Interviewer: The target is a bacterial serine acetyltransferase, an enzyme of cysteine biosynthesis. Its sequence is: MVMFETLRDDYVRHGRSLTEPAFVSLAVYRYGRWALGLKNPGARWLAGKLYALMKTLILNVTKVWIPPQVRLGRDFHIIHAEGSLSIHPDVVIGDRCGVMHNVTIGTNMGPGAPVIGDDVFIGVNSCVLGPITIGDRVRIGANTAVTTNVPPDSVVIGSPAKIYPSLPIFAAKKKAPAHE

The starting minibinder, 93 residues long, is: MTLEELIEKIKSLSKEKHEEAYRVFMIALAYYTMDDPDYLSKEEVAKALLIALANVVNDPEVIKEVNDYVDENDEPLTDEEFEKLGEILKKLL

Predicted structure:
């Protein structure tokens, strides 16, 4: 099942701990997403009631809010669940993205929410706002407000935000984490 | 080579090179503040920054000395030194 494989990736990504608050918040989102797709009205109603309970409980523990309408790819990393994360329902986020705490992804005083590609990282206290596209492999630094399109392979930082092409020396990354 | 010696080498460069050094710093700052556990540590970012600045200077002796320094020192810049370096590079613009 796609949901089971996705939850396994989430579990591994969040330290293989079923009680890690970041993982639990993400798992509740994944359940809510699945429940929205149920075709049987009775099953959808019952699953929706269970979702509402689980969402309420975990949101009171974490301030991580990912509405089930959000299209969120696989292997998403919520690095710190003790801070806030707020994502608008119309947001699209690709695979292997990561976010620090106190991040907001939403509209900008009008219609339209961000479309975020694969392998994007969003630093602490940052926001991505409006009907914009964030390309693949973009790195958004801390305390950065992004309100314009960002091409792939870019770094965004500063106040006001400036877009820089990535450099190879900083893009080099360790291989997949060891299983120690 | 000391951090101060590297800064003096950078100061002696053209305005075009000052702009390049500042771009390198801003990119490093983004990675430095991300604190991504699946990526470079702050210490590794600081090392990469110093190497990249040495490459802006583009002097084989400077490059060798900086590489030797970062190989010997696991924490080549404190947070205060990192911030000060950024202020200095910005003033050169």
């Amino acid at each position: 099942m796609v949901m089971f494989e996705t939850l396994r990736d989430d579990y591994v990504r969040h330290g293989r701990s079923l009680t890690e608050p970041a993982f639990v918040s993400l798992a509740v989102y994944r359940y809510g997403r699945w429940a929205l797709g149920l075709k049987n009205p009775g099953a959808r109603w019952l699953a929706g009631k269970l979702y509402a309970l689980m969402k309420t409980l975990i949101l009171n523990v974490t301030k991580v809010w990912i509405p089930p309408q959000v299209r969120l790819g696989r292997d998403f990393h919520i690095i710190h669940a003790e801070g806030s994360l707020s994502i608008h329902p119309d947001v699209v986020i690709g695979d292997r993205c990561g976010v620090m705490h106190n991040v907001t992804i939403g509209t900008n005083m009008g219609p339209g929410a961000p479309v975020i590609g694969d392998d994007v990282f969003i630093g602490v206290n940052s926001c991505v706002l409006g009907p914009i596209t964030i390309g693949d492999r973009v790195r958004i630094g801390a305390n950065t407000a992004v309100t314009t399109n960002v091409p792939p392979d870019s770094v965004v930082i500063g106040s006001p935000a400036k877009i820089y092409p990535s450099l190879p020396i900083f893009a080099a990354k360790k291989k997949a984490p060891a299983h120690e | 080579m000391t951090l101060e010696e590297l800064i003096e080498k950078i100061k002696s460069l053209s305005k075009e090179k000052h702009e390049e050094a500042y771009r390198v710093f801003m990119i490093a700052l983004a990675y430095y503040t991300m604190d991504d556990p699946d990526y470079l540590s702050k210490e590794e970012v600081a090392k990469a920054l110093l190497i990249a600045l040495a490459n802006v200077v583009n002097d084989p002796e400077v490059i060798k000395e900086v590489n030797d320094y970062v190989d010997e020192n696991d924490e080549p810049l404190t947070d205060e030194e990192f911030e000060k370096l950024g202020e200095i590079l910005k003033k050169l613009l």

Where do they meet?

Designer: At a site that includes the target's Ile157 and Tyr164 on strands, Ile169 and Phe170 on a helix, and Arg139 in a loop. The binder presents its second and third helices and the loop between them. Nothing here is measured; all structures and outcomes are computed predictions.

Interviewer: What does Ala30→Tyr/Tyr31→Ser/Ala52→Trp do to the binder?

Designer: Predicted binding is greatly reduced, with no reliable pose. In the parent sequence, Ala30 sits against target Ile157, while Tyr31 contacts target Arg139, Val155 and Phe170. Crowding and lost aromatic packing are plausible causes, but the replacements cannot be separated.

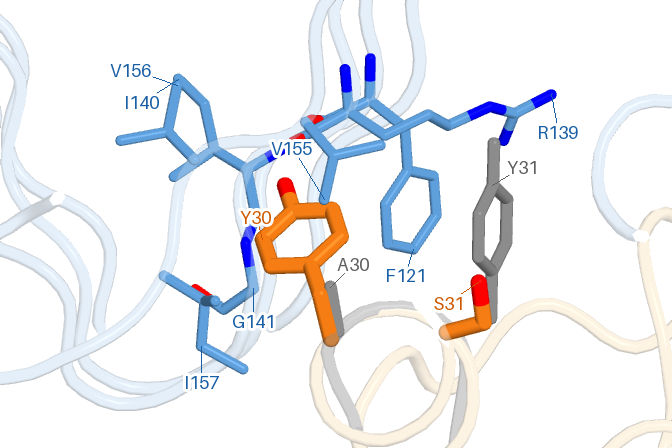
Tyr31→Ser/Ala30→Tyr overlaid on the parent pose near Arg139, Val155 and Ile157, with old side chains gray, new ones orange and target residues blue. Each close-up shows one of several predicted models, with close polar atoms joined by dashes; the text follows the consensus of the predictions, so the two can differ.

Interviewer: And Ala28→Met/Ala30→Tyr?

Designer: This design ranks far lower and cannot be placed confidently. These second-helix alanines rest on target Phe170 and Ile157, respectively, where larger side chains may not fit.

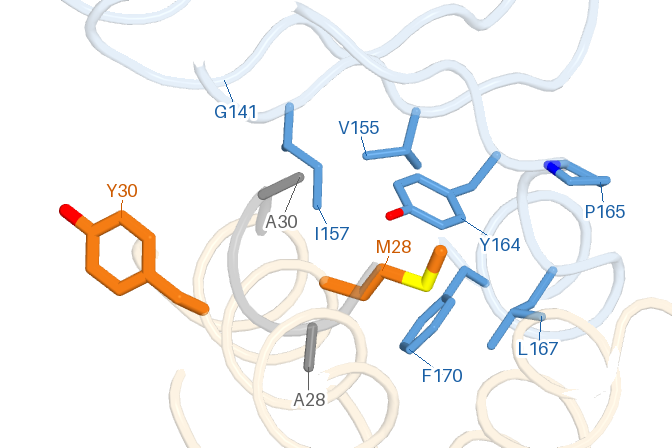
Ala28→Met/Ala30→Tyr near target Ile157 and Phe170.

Interviewer: What about Leu29→Lys/Leu85→Ile?

Designer: It is predicted to bind better and becomes the parent sequence. Lys29 keeps leucine's contact with target Ile157, presumably through its hydrocarbon stem, while position 85 has no lasting target contact. Binder Val45 gains packing against target Phe170, whose backbone loses a hydrogen bond from binder Tyr39. The contacts do not clearly explain the gain.

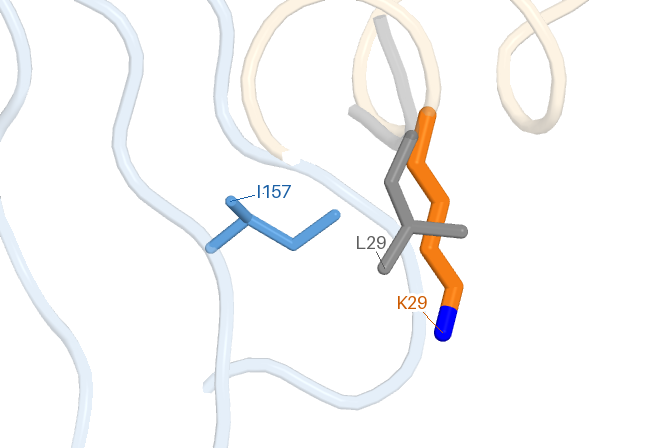
Leu29→Lys beside target Ile157.

Interviewer: How does Ile27→Phe/Tyr39→Glu/Ile51→Lys fare?

Designer: The calculation strongly disfavors it and yields no dependable complex. Binder Ile27 normally lies against target Tyr164, Leu167 and Phe170, Tyr39 hydrogen-bonds to target Arg139, and Ile51 meets target Ile169. Added bulk and charge may disrupt this largely nonpolar fit.

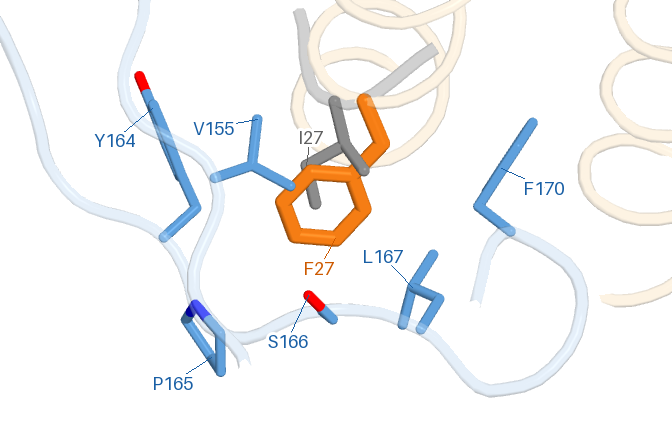
Ile27→Phe among target Tyr164, Leu167 and Phe170.

Interviewer: And Arg23→Pro/Asp36→Glu/Leu40→Thr?

Designer: It is predicted to bind much worse, and its placement is uncertain. Proline could distort the second helix beside target Tyr164, the longer glutamate could misalign the salt bridge to target Arg139, and threonine offers target Phe170 less nonpolar surface.

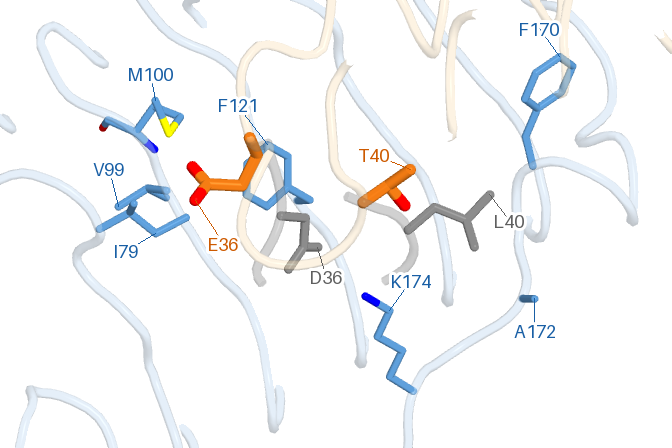
Asp36→Glu/Leu40→Thr overlaid on the parent pose near target Phe121 and Phe170.

Interviewer: What happens with Asp38→Trp/Tyr39→Asp/Leu49→Trp?

Designer: Predicted binding is reduced. In the binder's loop, Trp38 lies against target Arg13 and His77 but gives up the salt bridge to that arginine. Asp39 trades tyrosine's packing for a salt bridge to target Arg139, and position 49 still only grazes target Phe170. The new contacts apparently do not repay the losses.

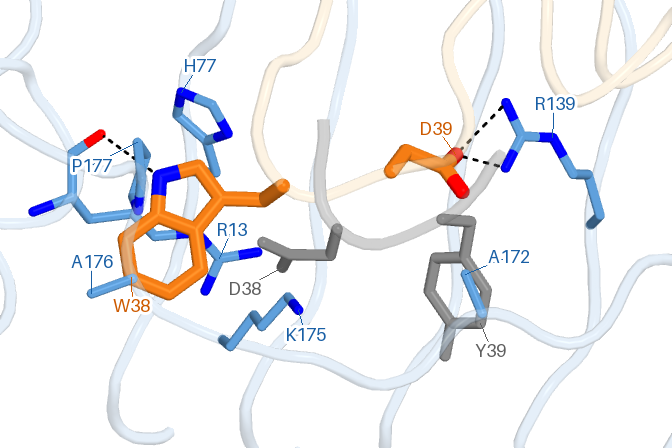
Asp38→Trp/Tyr39→Asp near target Arg13, His77 and Arg139.

Interviewer: And Val24→Asn/Ala28→Leu?

Designer: That ranks far lower, without a trustworthy pose. Binder Val24 only brushes the target, whereas Ala28 sits against target Phe170. Leucine, like methionine earlier, may be too large there, though neither appears alone.

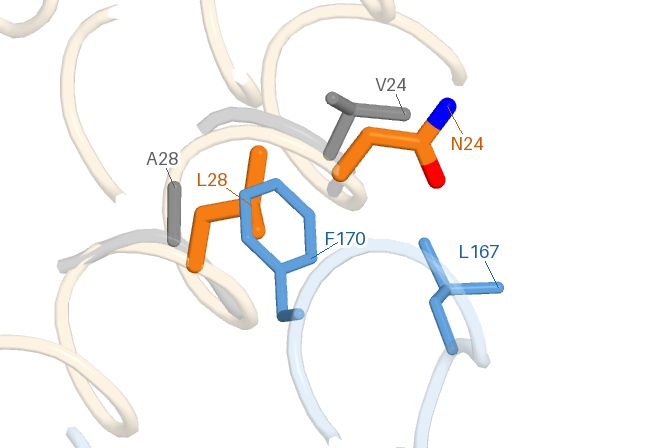
Val24→Asn/Ala28→Leu overlaid on the parent pose near target Leu167 and Phe170.

Interviewer: What does Arg23→Asp do?

Designer: Predicted binding is improved, and the replacement is carried forward. This second-helix position keeps its contact with target Tyr164 and adds a salt bridge to target Lys162. Exchanging a positive charge for a negative one beside that lysine probably explains the gain.

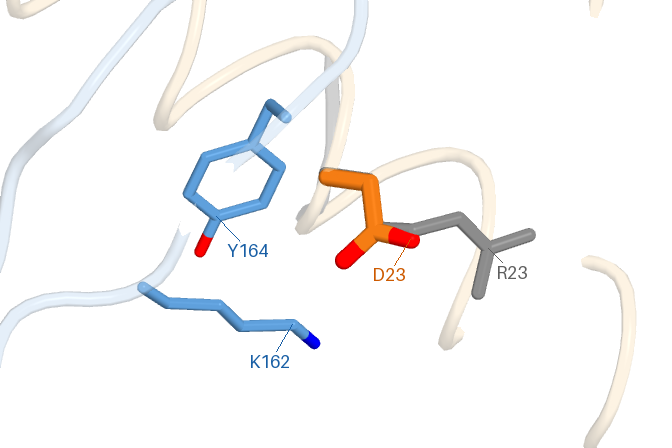
Arg23→Asp beside target Lys162 and Tyr164.

Interviewer: And Leu40→Val?

Designer: It is predicted to be deleterious. Leucine reaches from the binder's loop to target Phe170, while the shorter valine only skims that ring and target Ala172. Lost packing is the likely cost.

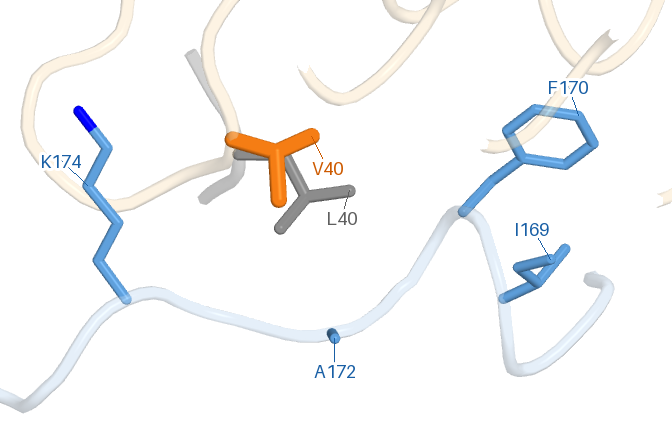
Leu40→Val near target Phe170 and Ala172.

Interviewer: How about Glu44→Val/Leu49→Gln?

Designer: The pair is strongly disfavored by the calculation, leaving the pose unresolved. Both sit in the third helix, where Glu44 pairs with target Lys174 and Leu49 hardly reaches target Phe170. Losing the salt bridge may matter, as may a polar residue unsettling the binder's own packing.

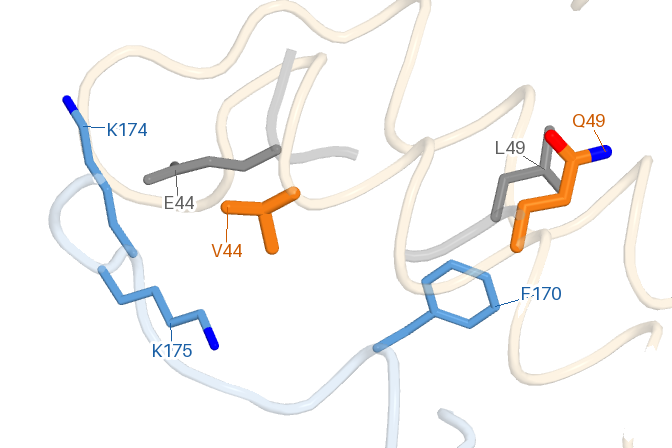
Glu44→Val/Leu49→Gln near target Phe170 and Lys174.

Interviewer: And Lys29→Met/Asp36→Asn?

Designer: This design ranks lower. Met29 still meets target Ile157, but Asn36 loses the salt bridge to target Arg139 and the contact with target Phe121, touching target Ile79 instead. The missing charge is the likelier cause, though it is not isolated.

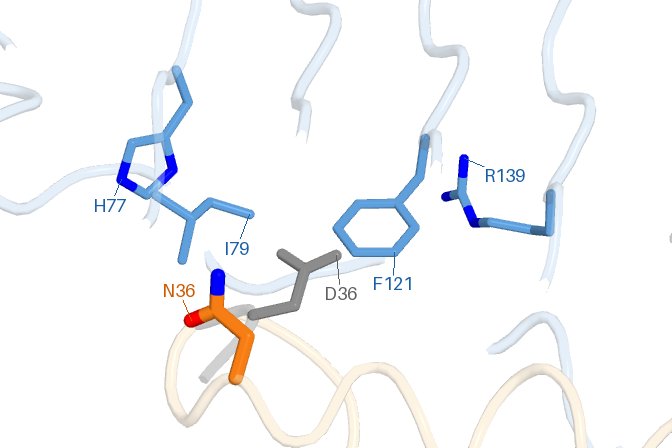
Asp36→Asn near target Ile79, Phe121 and Arg139.

Interviewer: What about Met34→Asp/Leu40→Val/Ala48→Ser?

Designer: The calculation favors it, so all three enter the parent sequence. Position 34 goes from grazing target Met100 to no stable contact, position 40 shifts from target Phe170 to Lys173, and Ser48 keeps alanine's contacts with target Ile169 and Phe170. Although some contacts elsewhere disappear, binder Asp38 gains a hydrogen bond to target His77, and Tyr39 one to the backbone of target Phe170. The loop may settle better. Since Leu40→Val alone ranks lower, its companions seem to offset or alter its effect.

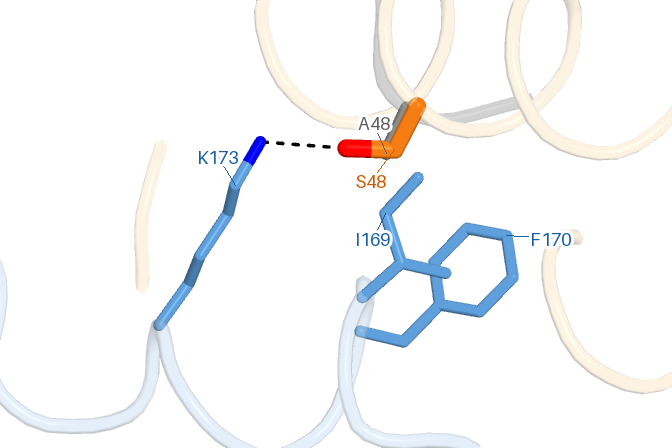
Ala48→Ser beside target Ile169 and Phe170.

Interviewer: And Ala30→Gly/Tyr39→Leu/Ile51→Gly?

Designer: Predicted binding is sharply reduced, and no convincing complex emerges. The glycines remove side chains that touch target Ile157 and Ile169 and may loosen both helices. Leucine lacks the ring and hydroxyl of binder Tyr39.

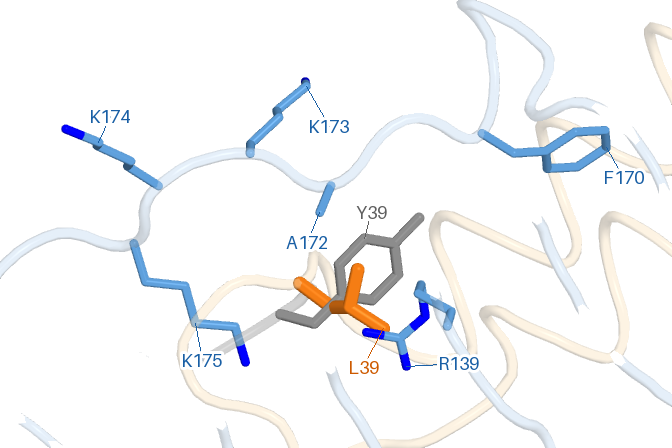
Tyr39→Leu near target Phe170, Lys173 and Lys174.

Interviewer: How does Tyr39→Leu/Ser48→Val/Ala52→Leu compare?

Designer: It ranks far lower. Leu39 contacts target Arg139 and Ala172, abandoning tyrosine's hydrogen bond and its packing against target Phe170, Lys173 and Lys174. Val48 keeps serine's partners and Leu52 reaches target Phe170, but binder Ala30 and Ile51 lose their packing, perhaps because extra bulk displaces the helices.

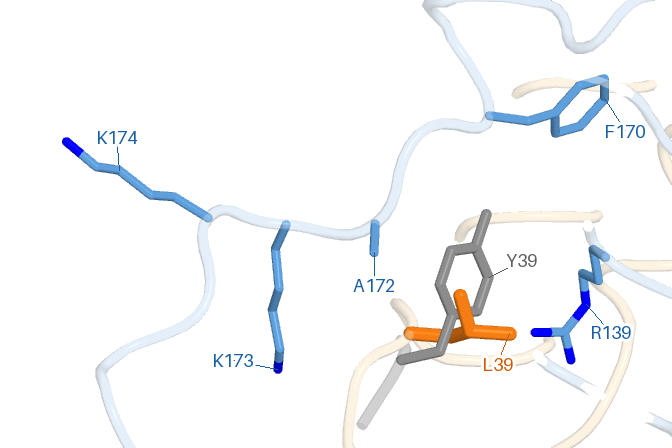
Tyr39→Leu near target Arg139, Phe170 and Ala172.

Interviewer: And Tyr39→Leu/Ile51→Val?

Designer: It is predicted to bind much worse. Val51 still touches target Ile169, while Leu39 contacts only target Arg139. That points toward the lost tyrosine, although the smaller valine could contribute.

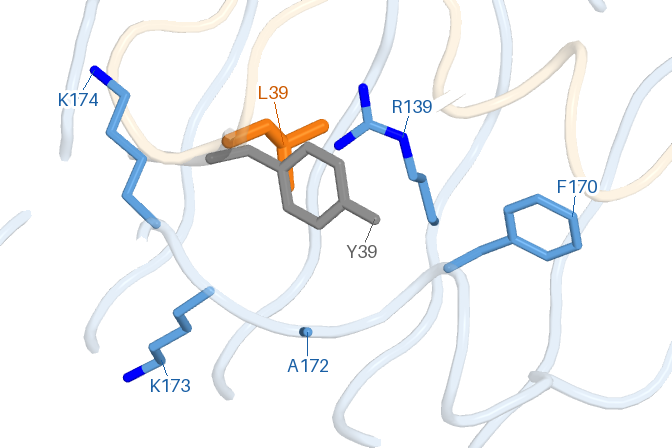
Tyr39→Leu near target Arg139, Phe170 and Lys173.

Interviewer: What about Asp38→Gln/Tyr39→Gln?

Designer: The calculation disfavors it. Gln38 loses the salt bridge to target Arg13 and the hydrogen bond to target His77. Gln39 loses tyrosine's packing but preserves the hydrogen bond to target Phe170's backbone, which may be why the drop is smaller than in the leucine designs.

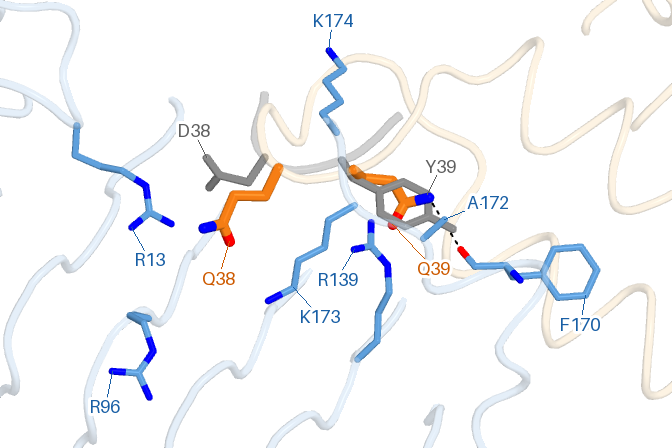
Asp38→Gln/Tyr39→Gln near target Arg13 and Phe170.

Interviewer: And Ala30→Arg/Leu49→Phe?

Designer: It is predicted to be strongly deleterious, with no credible placement. Binder Ala30 nestles against target Ile157, its backbone hydrogen-bonded to target Arg139. Arginine would plausibly crowd that spot and repel the nearby charge, though an effect from Phe49 cannot be excluded.

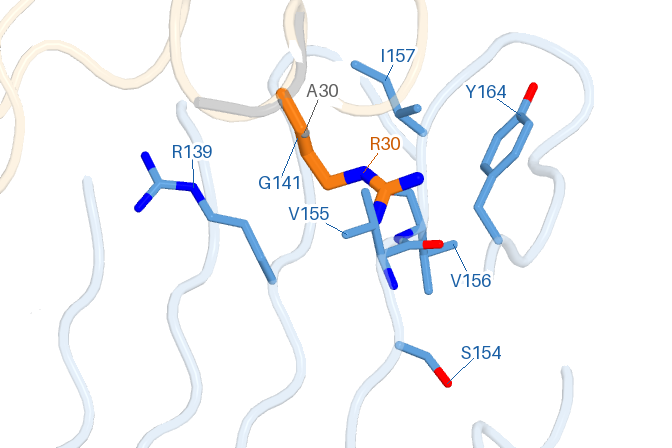
Ala30→Arg overlaid on the parent pose near target Arg139 and Ile157.

Interviewer: Which design ranks highest overall?

Designer: The one carrying Arg23→Asp/Leu29→Lys/Met34→Asp/Leu40→Val/Ala48→Ser/Leu85→Ile, which is predicted to bind far better than the start, with a confidently modelled interface. Its sequence is: MTLEELIEKIKSLSKEKHEEAYDVFMIAKAYYTDDDPDYVSKEEVAKSLLIALANVVNDPEVIKEVNDYVDENDEPLTDEEFEKIGEILKKLL

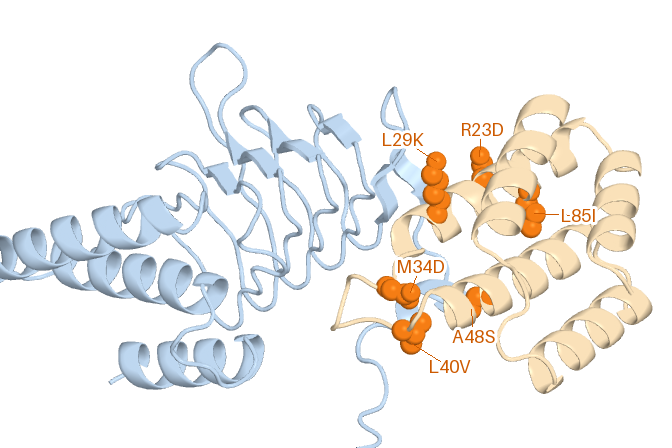
The final complex, with the target pale blue, the binder pale orange and side chains that differ from the start as orange spheres.

Interviewer: So what does this target want from a binder?

Designer: The predictions favor nonpolar packing against target Ile157, Tyr164, Ile169 and Phe170, supplied by binder Met26, Ile27, Tyr31, Val45 and Ile51, with small side chains at 28, 30 and 48. Around that, they favor acids facing positive charges: binder Asp23, Asp36, Asp38 and Glu44 pair with target Lys162, Arg139, Arg13 and Lys173, respectively. At binder position 39 they favor tyrosine, which provides both packing and a hydrogen bond.

They disfavor designs that put bulk at 28 or 30, remove the acids at 36, 38 or 44, or replace Tyr39. Most of these preferences are inferred from combined replacements; the acid at 23 is the only predicted gain shown in isolation.